Our starting design is a 65-residue minibinder that lays its fourth strand alongside a strand of its target, a phosphodiester glycosidase domain-containing protein from an Acidimicrobiales bacterium. Every structure and binding outcome here is a prediction from a modelled interface, not a measurement.

Here is the target: MKATLYSGSYIPGYGPWQNSAPIQGSATNTLVAAFNAGFRMQDAEGGYYNEGREVIPLRNGGASFVIYSNGTVNIGSWNSEVSMKPNVVSVRQNLVLLVDNGKPAADLHSNDTSIWGATVGGTAYVWRSGVGVTANGALLYVAGPGLSITSLANLLIRAGAVRAMEFDINSDWVNYSVYTPSTPNGVASPSNGSLLLSGMAGGTSRYFQTWWTRDFITMSAR

And here is the starting binder: MRRLYEETDDNGNRAELLDRRFGNDPDRFLFVVRKDGAIAVEMLDEDQFRSLLSDPRSFFRRFFR

Predicted structure:
């Protein structure tokens, strides 16, 4: 599968972008899945690079979702496991690593919302999402309701993450949609989509909306 | 999209391997749903998929331990 970062008119802003909501045209021929990215950029404590444009400065030590020109992904701390290279096409930062060397990050304690994001009502247990890479380079997405940052990290580790980072949190933002056309040459659409969990907000049409203003990740067939 | 593998254990944890075989470009992923409402999904390339299919139960056990 190939990853693509779609950029939004609000997150990161700085439009226009070639890839932004709505998902349309030839992109629907190969779309397998679409899912949320990280926080609003003012909350992400990190930078944004896409389509040859560094619109928000990349931070050293920031947890980085990196897409290469061949559509593969790596996750790491910026200028440690991952860095700017000629084949980097996207970098989306969010906070610091949640998992490193297959273990919880050193700062993973007390479910501290000042480190891992503000929650609705200030509770430790909310909708969370995270992404990771396995030892053989597979991309992981983990999400659920009522997760602490510690339980999210532990789920990513159990799923085989050697490095992982938090993506968006709270009930409005966590969405992973899978598209299953019923015919061999059918296209992805909201009508043939399924949410990975029924409690995810926005439905299967979220990333097909012209008014969607946030970044997201697509996974496509080659 | 085709479901090439599925398993549910006694705790209600589920794994599926999905393949877009009806297209010309095969794509594969595995996801794990736990009974506590959390989900994990693994997004695979061809070589990762072939490795998974050679011993899917061994791979699956790592998610449930």

Binder Ile39, Val41 and Met43 form backbone hydrogen bonds with target Ala143, Tyr141 and Leu139, respectively, and their side chains meet a largely hydrophobic surface. Around this pairing, binder Arg20 and Phe29 rest on target Val32, while Phe63, in the binder's second helix, lies against target Arg158 and Ala159. Each round starts from the running best.

We begin with Val41Met, in the middle of the pairing strand, where the valine touches target Tyr141, Tyr176 and Leu196. Predicted affinity, with the starting design as reference, decreases. The variant cannot be placed reliably on the target, so we can only infer that a long, flexible methionine fits this spot poorly. We keep the starting design.

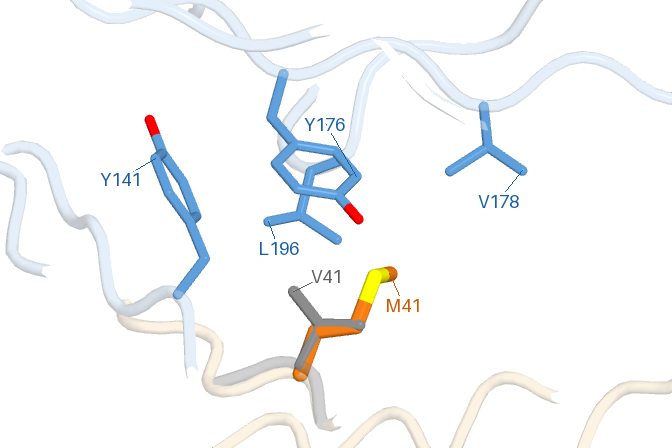
Binder Val41Met, with the old side chain in gray, the new one in orange, and target Tyr141, Tyr176, Val178 and Leu196 in blue. Only one of the repeated predictions is pictured each time, with dashes for its possible hydrogen bonds; the description keeps to bonds found in a majority of the models.

Round two is Ala15Gly/Arg28Tyr. Ala15, in the binder's second strand, has no lasting contact with the target, and Arg28, in the third, just grazes target Met1. With this pair, the modelled binder appears to bind far more tightly, and both substitutions carry forward. Yet the glycine makes no steady contact either, and the tyrosine only grazes the same methionine. The contacts do not explain the gain, and we cannot assign it to either change.

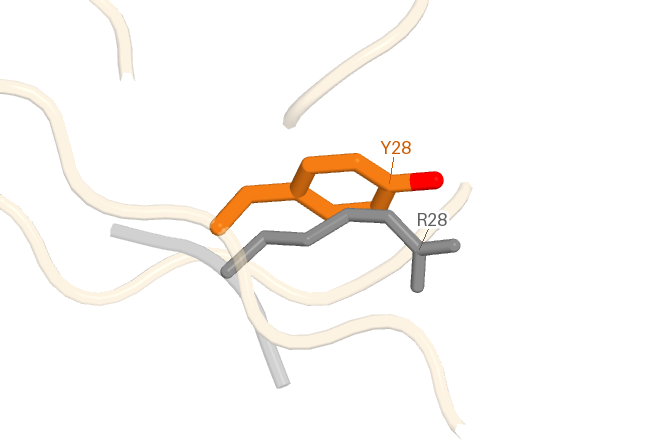
Binder Arg28Tyr, with no target residue near enough to be drawn.

Next comes Arg34Lys/Met43Leu. Binder Arg34 leans on target Leu155, near the like-charged Arg158, while binder Met43 nestles among target Met1, Phe35, Leu139, Leu140, Tyr176 and Met219. Introduce the pair and what you get is a decline in predicted binding, so we drop it. The lysine loses steady contact. The leucine keeps the backbone hydrogen bond but packs against only target Met1 and Met219, suggesting that a shorter, branched side chain fills this hollow less well. Either loss could matter.

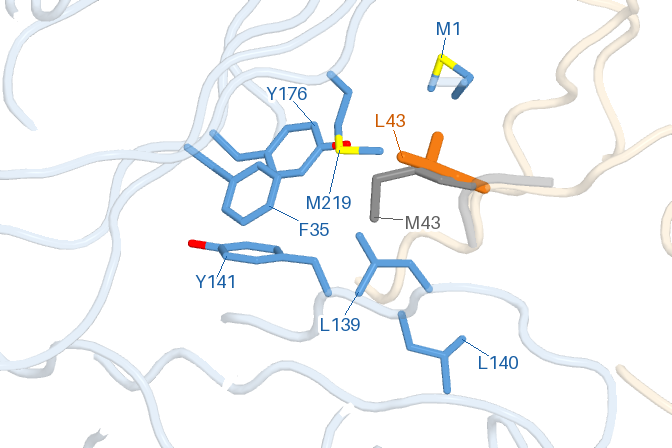
Binder Met43Leu among target Met1, Phe35, Leu139, Tyr176 and Met219.

Round four brings Tyr28Val/Phe29Glu/Arg62Asp. Binder Phe29 covers target Met1 and Val32, whereas Tyr28 merely brushes that methionine and Arg62 skims target Arg158, Ala159 and Gly160. Computed against the running best, the outcome is strongly negative for binding, and the set is discarded. No dependable arrangement of the complex emerges. A charge in place of the ring on that hydrophobic patch is a plausible cause, though the other substitutions may contribute.

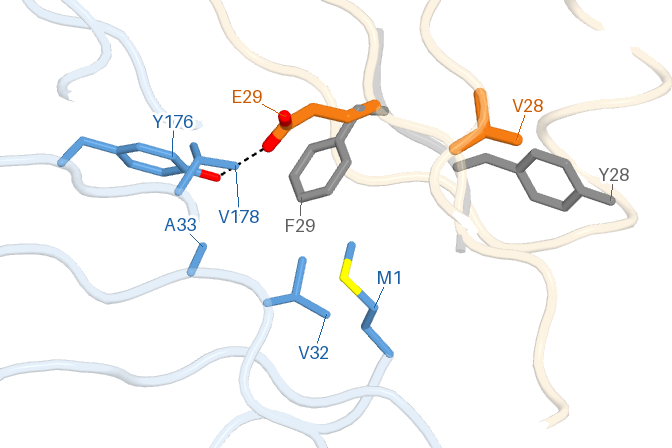
Binder Tyr28Val/Phe29Glu beside target Met1, Val32, Ala33, Tyr176 and Val178.

Now take Arg20Gln/Glu42Asp. Binder Arg20 touches target Val32 and Thr180 and hydrogen-bonds to the backbone of target Tyr179; binder Glu42 lies across target Ala138 and Leu140. All told, this variant is predicted to bind more weakly, and we leave it behind. The glutamine keeps the hydrogen bond but loses Thr180, and the aspartate loses Ala138. Shorter side chains probably cover less surface, and a new bond from binder Asp27 to the backbone of target Met1 does not appear to compensate.

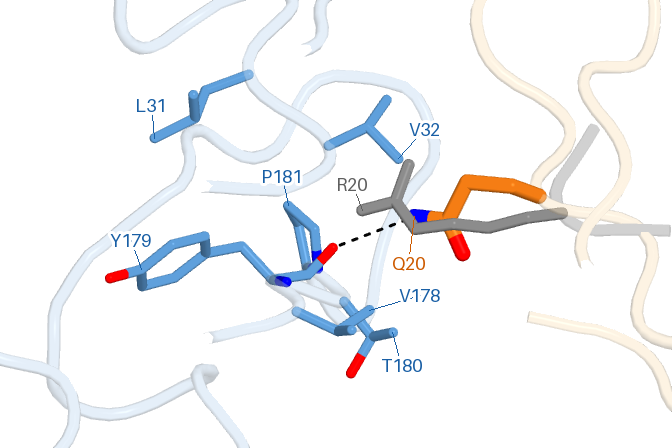
Binder Arg20Gln near target Leu31, Val32, Tyr179 and Thr180.

Round six is Val41Thr/Phe63Glu. In the running best, the valine sits on target Tyr176 and Leu196, and the phenylalanine on target Arg158 and Ala159. Following these substitutions, predicted affinity decreases sharply, so neither stays. There is no trustworthy placement to inspect. Both changes put polar groups where nonpolar side chains were packed, and the cost of taking those groups out of water may be the trouble.

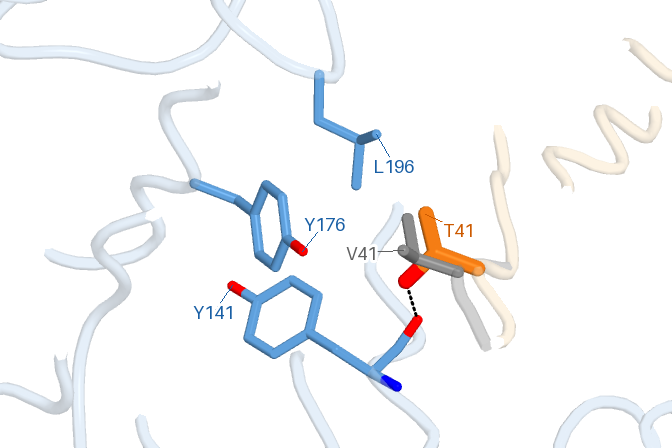
Binder Val41Thr beside target Tyr141, Tyr176 and Leu196.

Round seven makes a single substitution, Glu42Met, at the strand position lying over target Ala138 and Leu140. With it, the binder appears in the model to bind more tightly, and this becomes the running best. The methionine touches the same residues, and binder Asp27 gains a hydrogen bond to the backbone of target Met1. An alanine and a leucine offer nothing to a charge, so a long, uncharged side chain likely suits them better.

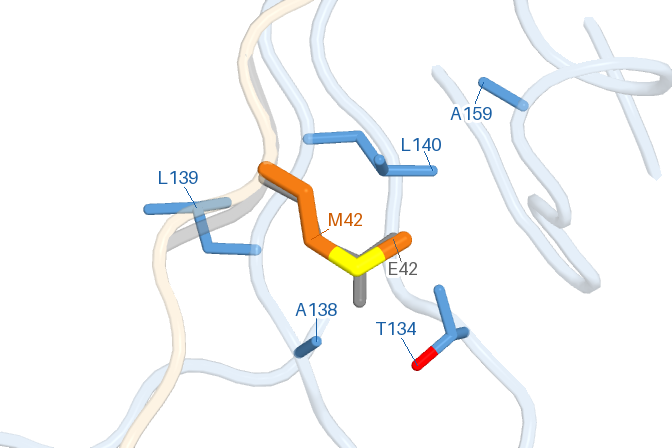
Binder Glu42Met with target Thr134, Ala138, Leu139, Leu140 and Ala159.

We move to the binder's second helix for Phe59Tyr, where the phenylalanine rests on target Ala159. Introduce the tyrosine and what you get is an improvement in computed binding, which we carry forward. The ring keeps its contact, and the residue now hydrogen-bonds to that alanine's backbone, presumably through the added hydroxyl. This seems to outweigh packing lost elsewhere, between binder Phe31 and target Val178 and between binder Val41 and target Tyr176.

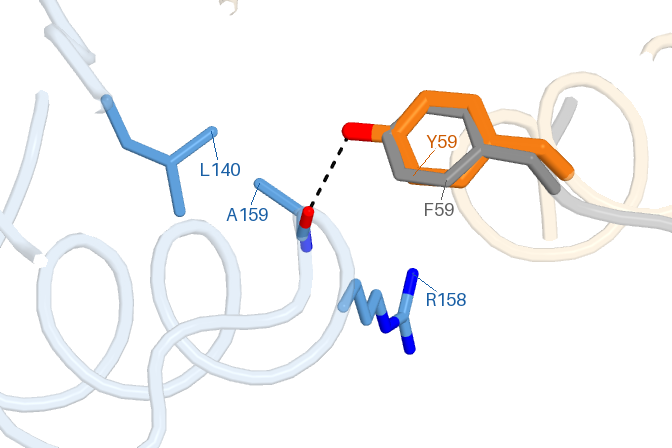
Binder Phe59Tyr near target Leu140, Arg158 and Ala159.

Round nine combines Phe22Tyr/Ala40Val/Ser54Ala. Phe22, in a binder loop, touches target Ala221; Ala40, on the pairing strand, hardly reaches target Tyr141, Val142 and Ala159; and Ser54, in the first helix, has no regular partner. Computed against the running best, the outcome is positive for binding, and all three stay. The tyrosine now meets target Pro181 and the valine settles on target Val142, while Ala54 remains out of steady contact. Binder Asp25 and Phe63 give up target Arg222 and Leu155, respectively. Fuller packing along the strand may help, but no substitution is tested alone.

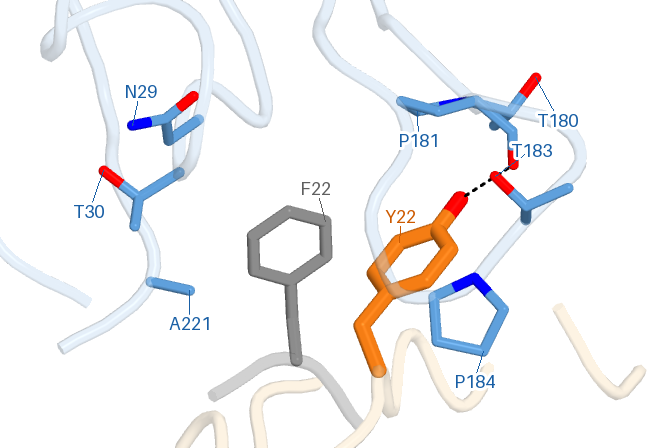
Binder Phe22Tyr among target residues including Thr180, Pro181 and Ala221.

Then we have Glu16Arg/Val41Leu. Binder Glu16 makes no persistent contact, and Val41 is again resting on target Tyr176 and Leu196. All told, the variant is expected to bind more weakly, so the running best stands. The leucine keeps the valine's partners and backbone bond. Elsewhere, binder Met43 loses target Leu140, and binder Asp27 picks up a bond to the backbone of target Met1. These small shifts do not tell us which substitution is responsible.

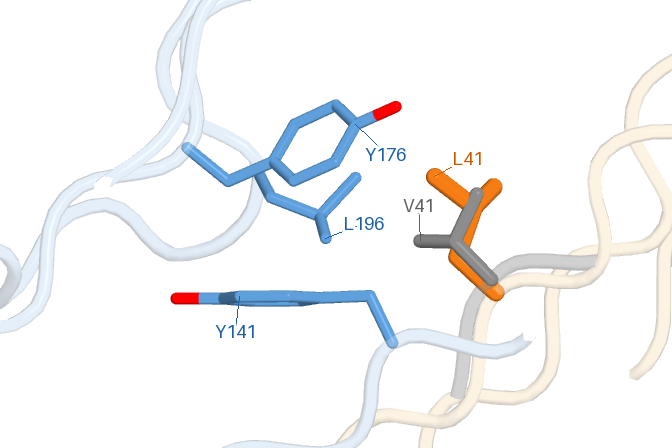
Binder Val41Leu beside target Tyr141, Tyr176 and Leu196.

Round eleven is Phe31Gln, on the binder's third strand, where the ring currently has no consistent contact with the target. Predicted affinity, relative to the running best, is roughly maintained, and we keep the phenylalanine. The glutamine lightly brushes target Leu196. Binder Arg20 gains target Val178, while binder Met43 loses target Leu140 and binder Arg62 loses a bond to the backbone of target Arg158. This position seems to contribute little in this setting.

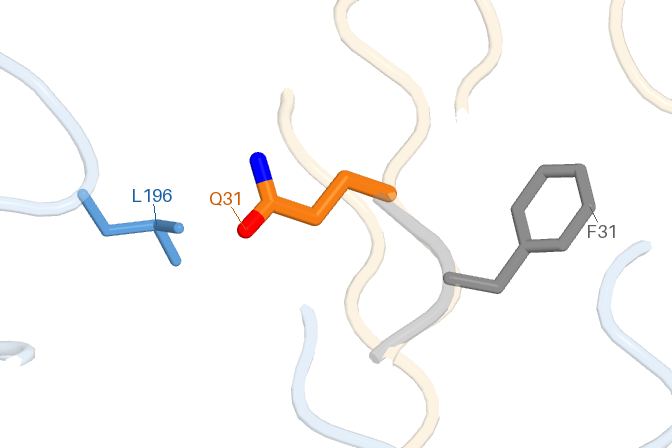
Binder Phe31Gln near target Leu196.

Round twelve tries Asp19Glu/Val41Leu. Asp19, on the binder's second strand, has no steady target partner, and the valine still touches target Tyr176 and Leu196. With this pair, the modelled binder appears to bind more tightly, giving a new running best. The glutamate finds no partner either, and the leucine preserves the valine's contacts. Binder Ile39 gains target Tyr141, although binder Met43 and Arg62 lose the same contacts as in the previous round. Leucine has now appeared in both a decline and a gain, so the accompanying substitution seems to matter, for reasons the contacts leave unclear.

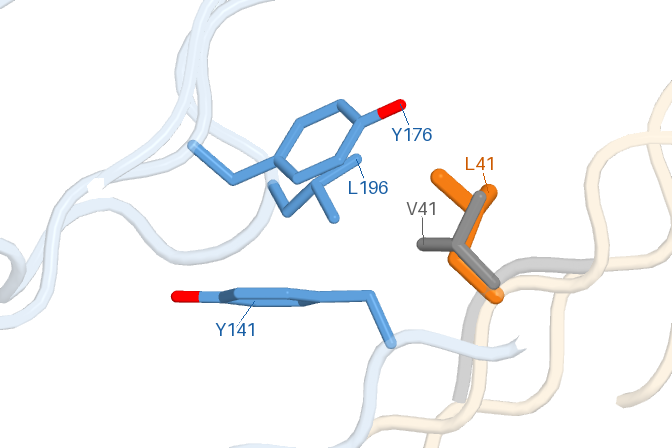
Binder Val41Leu with target Tyr141, Tyr176 and Leu196 around it.

Next is Gly37Lys, early in the pairing strand, where the glycine skirts target Ala143, Gly144, Pro145 and Leu197. Introduce the lysine and you get a decline in predicted binding, so glycine stays. The new side chain lies against target Pro145, but binder Arg20 loses its bond to the backbone of target Leu31, and binder Asp27 and Ile39 lose target Val32 and Tyr141, respectively. Making room for a side chain here may nudge the binder out of position.

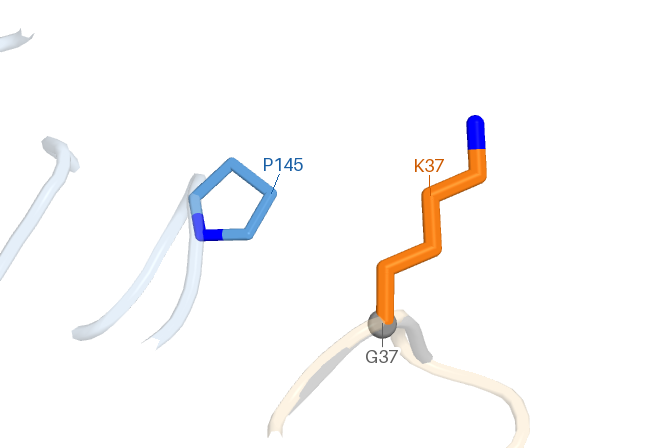
Binder Gly37Lys beside target Pro145.

Round fourteen is Phe31Tyr/Leu41Val/Met43Pro. Binder Phe31 now touches target Leu196, as does Leu41, and Met43 contacts target Met1, Leu139, Tyr176 and Met219. Computed against the running best, the outcome is negative for binding, and none is kept. The tyrosine adds a hydrogen bond to the backbone of target Leu196, and the valine retains the leucine's contacts. Proline, however, touches only target Met1 and Met219 and, having no amide hydrogen, loses the backbone bond to target Leu139. That break in strand pairing is a likely contributor.

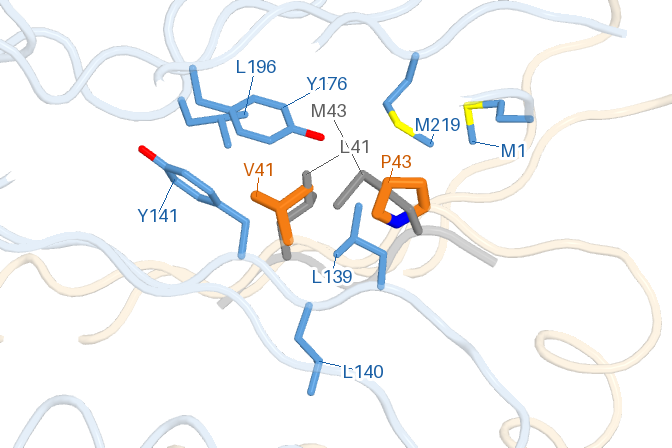
Binder Leu41Val/Met43Pro among target Met1, Leu139, Tyr141, Tyr176, Leu196 and Met219.

Now consider Arg34Glu/Met43Val/Tyr59Asp. The arginine lies on target Leu155, the methionine fills the same hollow, and the tyrosine both touches and hydrogen-bonds to target Ala159. All told, this variant is predicted to bind far more weakly, and we set it aside. Both acidic residues form salt bridges with target Arg158, but the aspartate abandons Ala159, and the valine, though it keeps the backbone bond, packs against target Met1 alone. The new charge pairs apparently cannot repay what is lost.

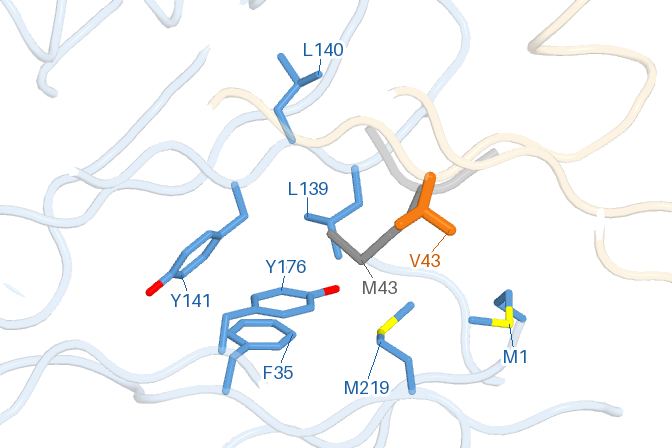
Binder Met43Val with target Met1, Phe35, Leu139, Tyr176 and Met219.

Round sixteen is Tyr22Phe/Val40Ala/Leu41Val, which restores three starting residues. The tyrosine touches target Thr180 and Pro181, the valine target Val142, and the leucine target Tyr176 and Leu196. Predicted affinity, with the running best as reference, decreases, so the reversions are dropped. The phenylalanine keeps only Pro181, the alanine scarcely reaches the target, and position 41 holds its partners. Binder Ile39 also loses packing against target Tyr141 and Ala143. Thinner coverage probably explains the decline, despite new hydrogen bonds from binder Asp27 and Gln48.

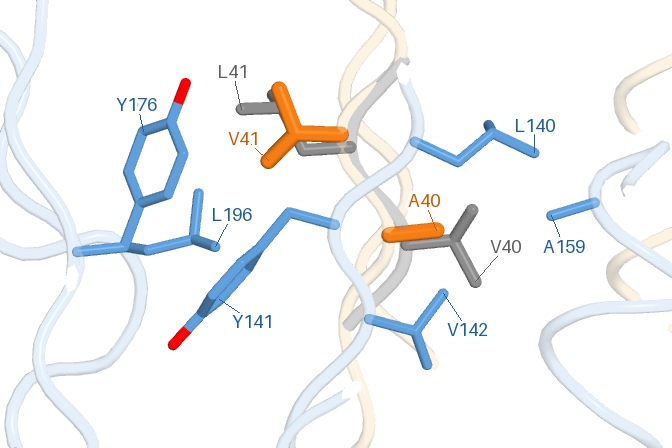
Binder Val40Ala/Leu41Val near target Tyr141, Val142, Ala159, Tyr176 and Leu196.

The best design overall is therefore the one from round twelve, carrying Ala15Gly/Asp19Glu/Phe22Tyr/Arg28Tyr/Ala40Val/Val41Leu/Glu42Met/Ser54Ala/Phe59Tyr. It is predicted to bind far more strongly than the start, and its interface is modelled with confidence.

Here is its sequence: MRRLYEETDDNGNRGELLERRYGNDPDYFLFVVRKDGAIVLMMLDEDQFRSLLADPRSYFRRFFR

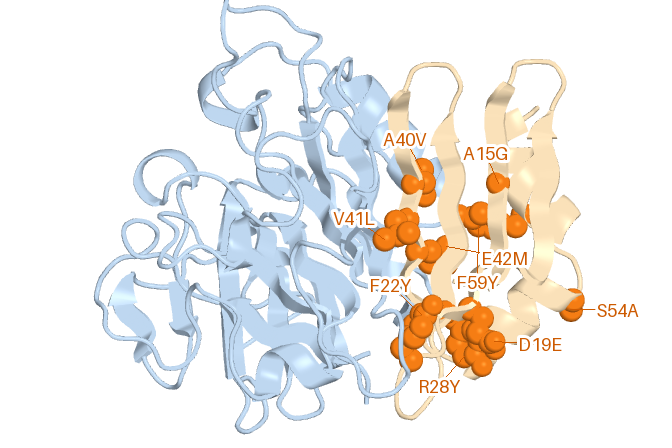
The whole final complex, with the target in pale blue, the binder in pale orange, and side chains that differ from the start as orange spheres.

So what does this target want? The predictions favor a binder strand paired through positions 39, 41 and 43, with hydrophobic side chains on both faces: isoleucine at 39, valine at 40, leucine or valine at 41, and methionine at 42 and 43. Around that strand, they favor binder Arg20 reaching the target backbone, Tyr22 against target Pro181, phenylalanines at 29 and 63, and Tyr59 bonding to target Ala159. Among the gains, only Met42 and Tyr59 are isolated as single substitutions, and the large one from Ala15Gly/Arg28Tyr remains unexplained.

The predictions disfavor methionine at binder position 41 and lysine in place of Gly37. With less certainty, because the changes come in groups, they also argue against shortening Arg20 or Met43, interrupting the pairing strand with proline, and trading the interface's aromatic rings for acidic side chains, even when a salt bridge is on offer.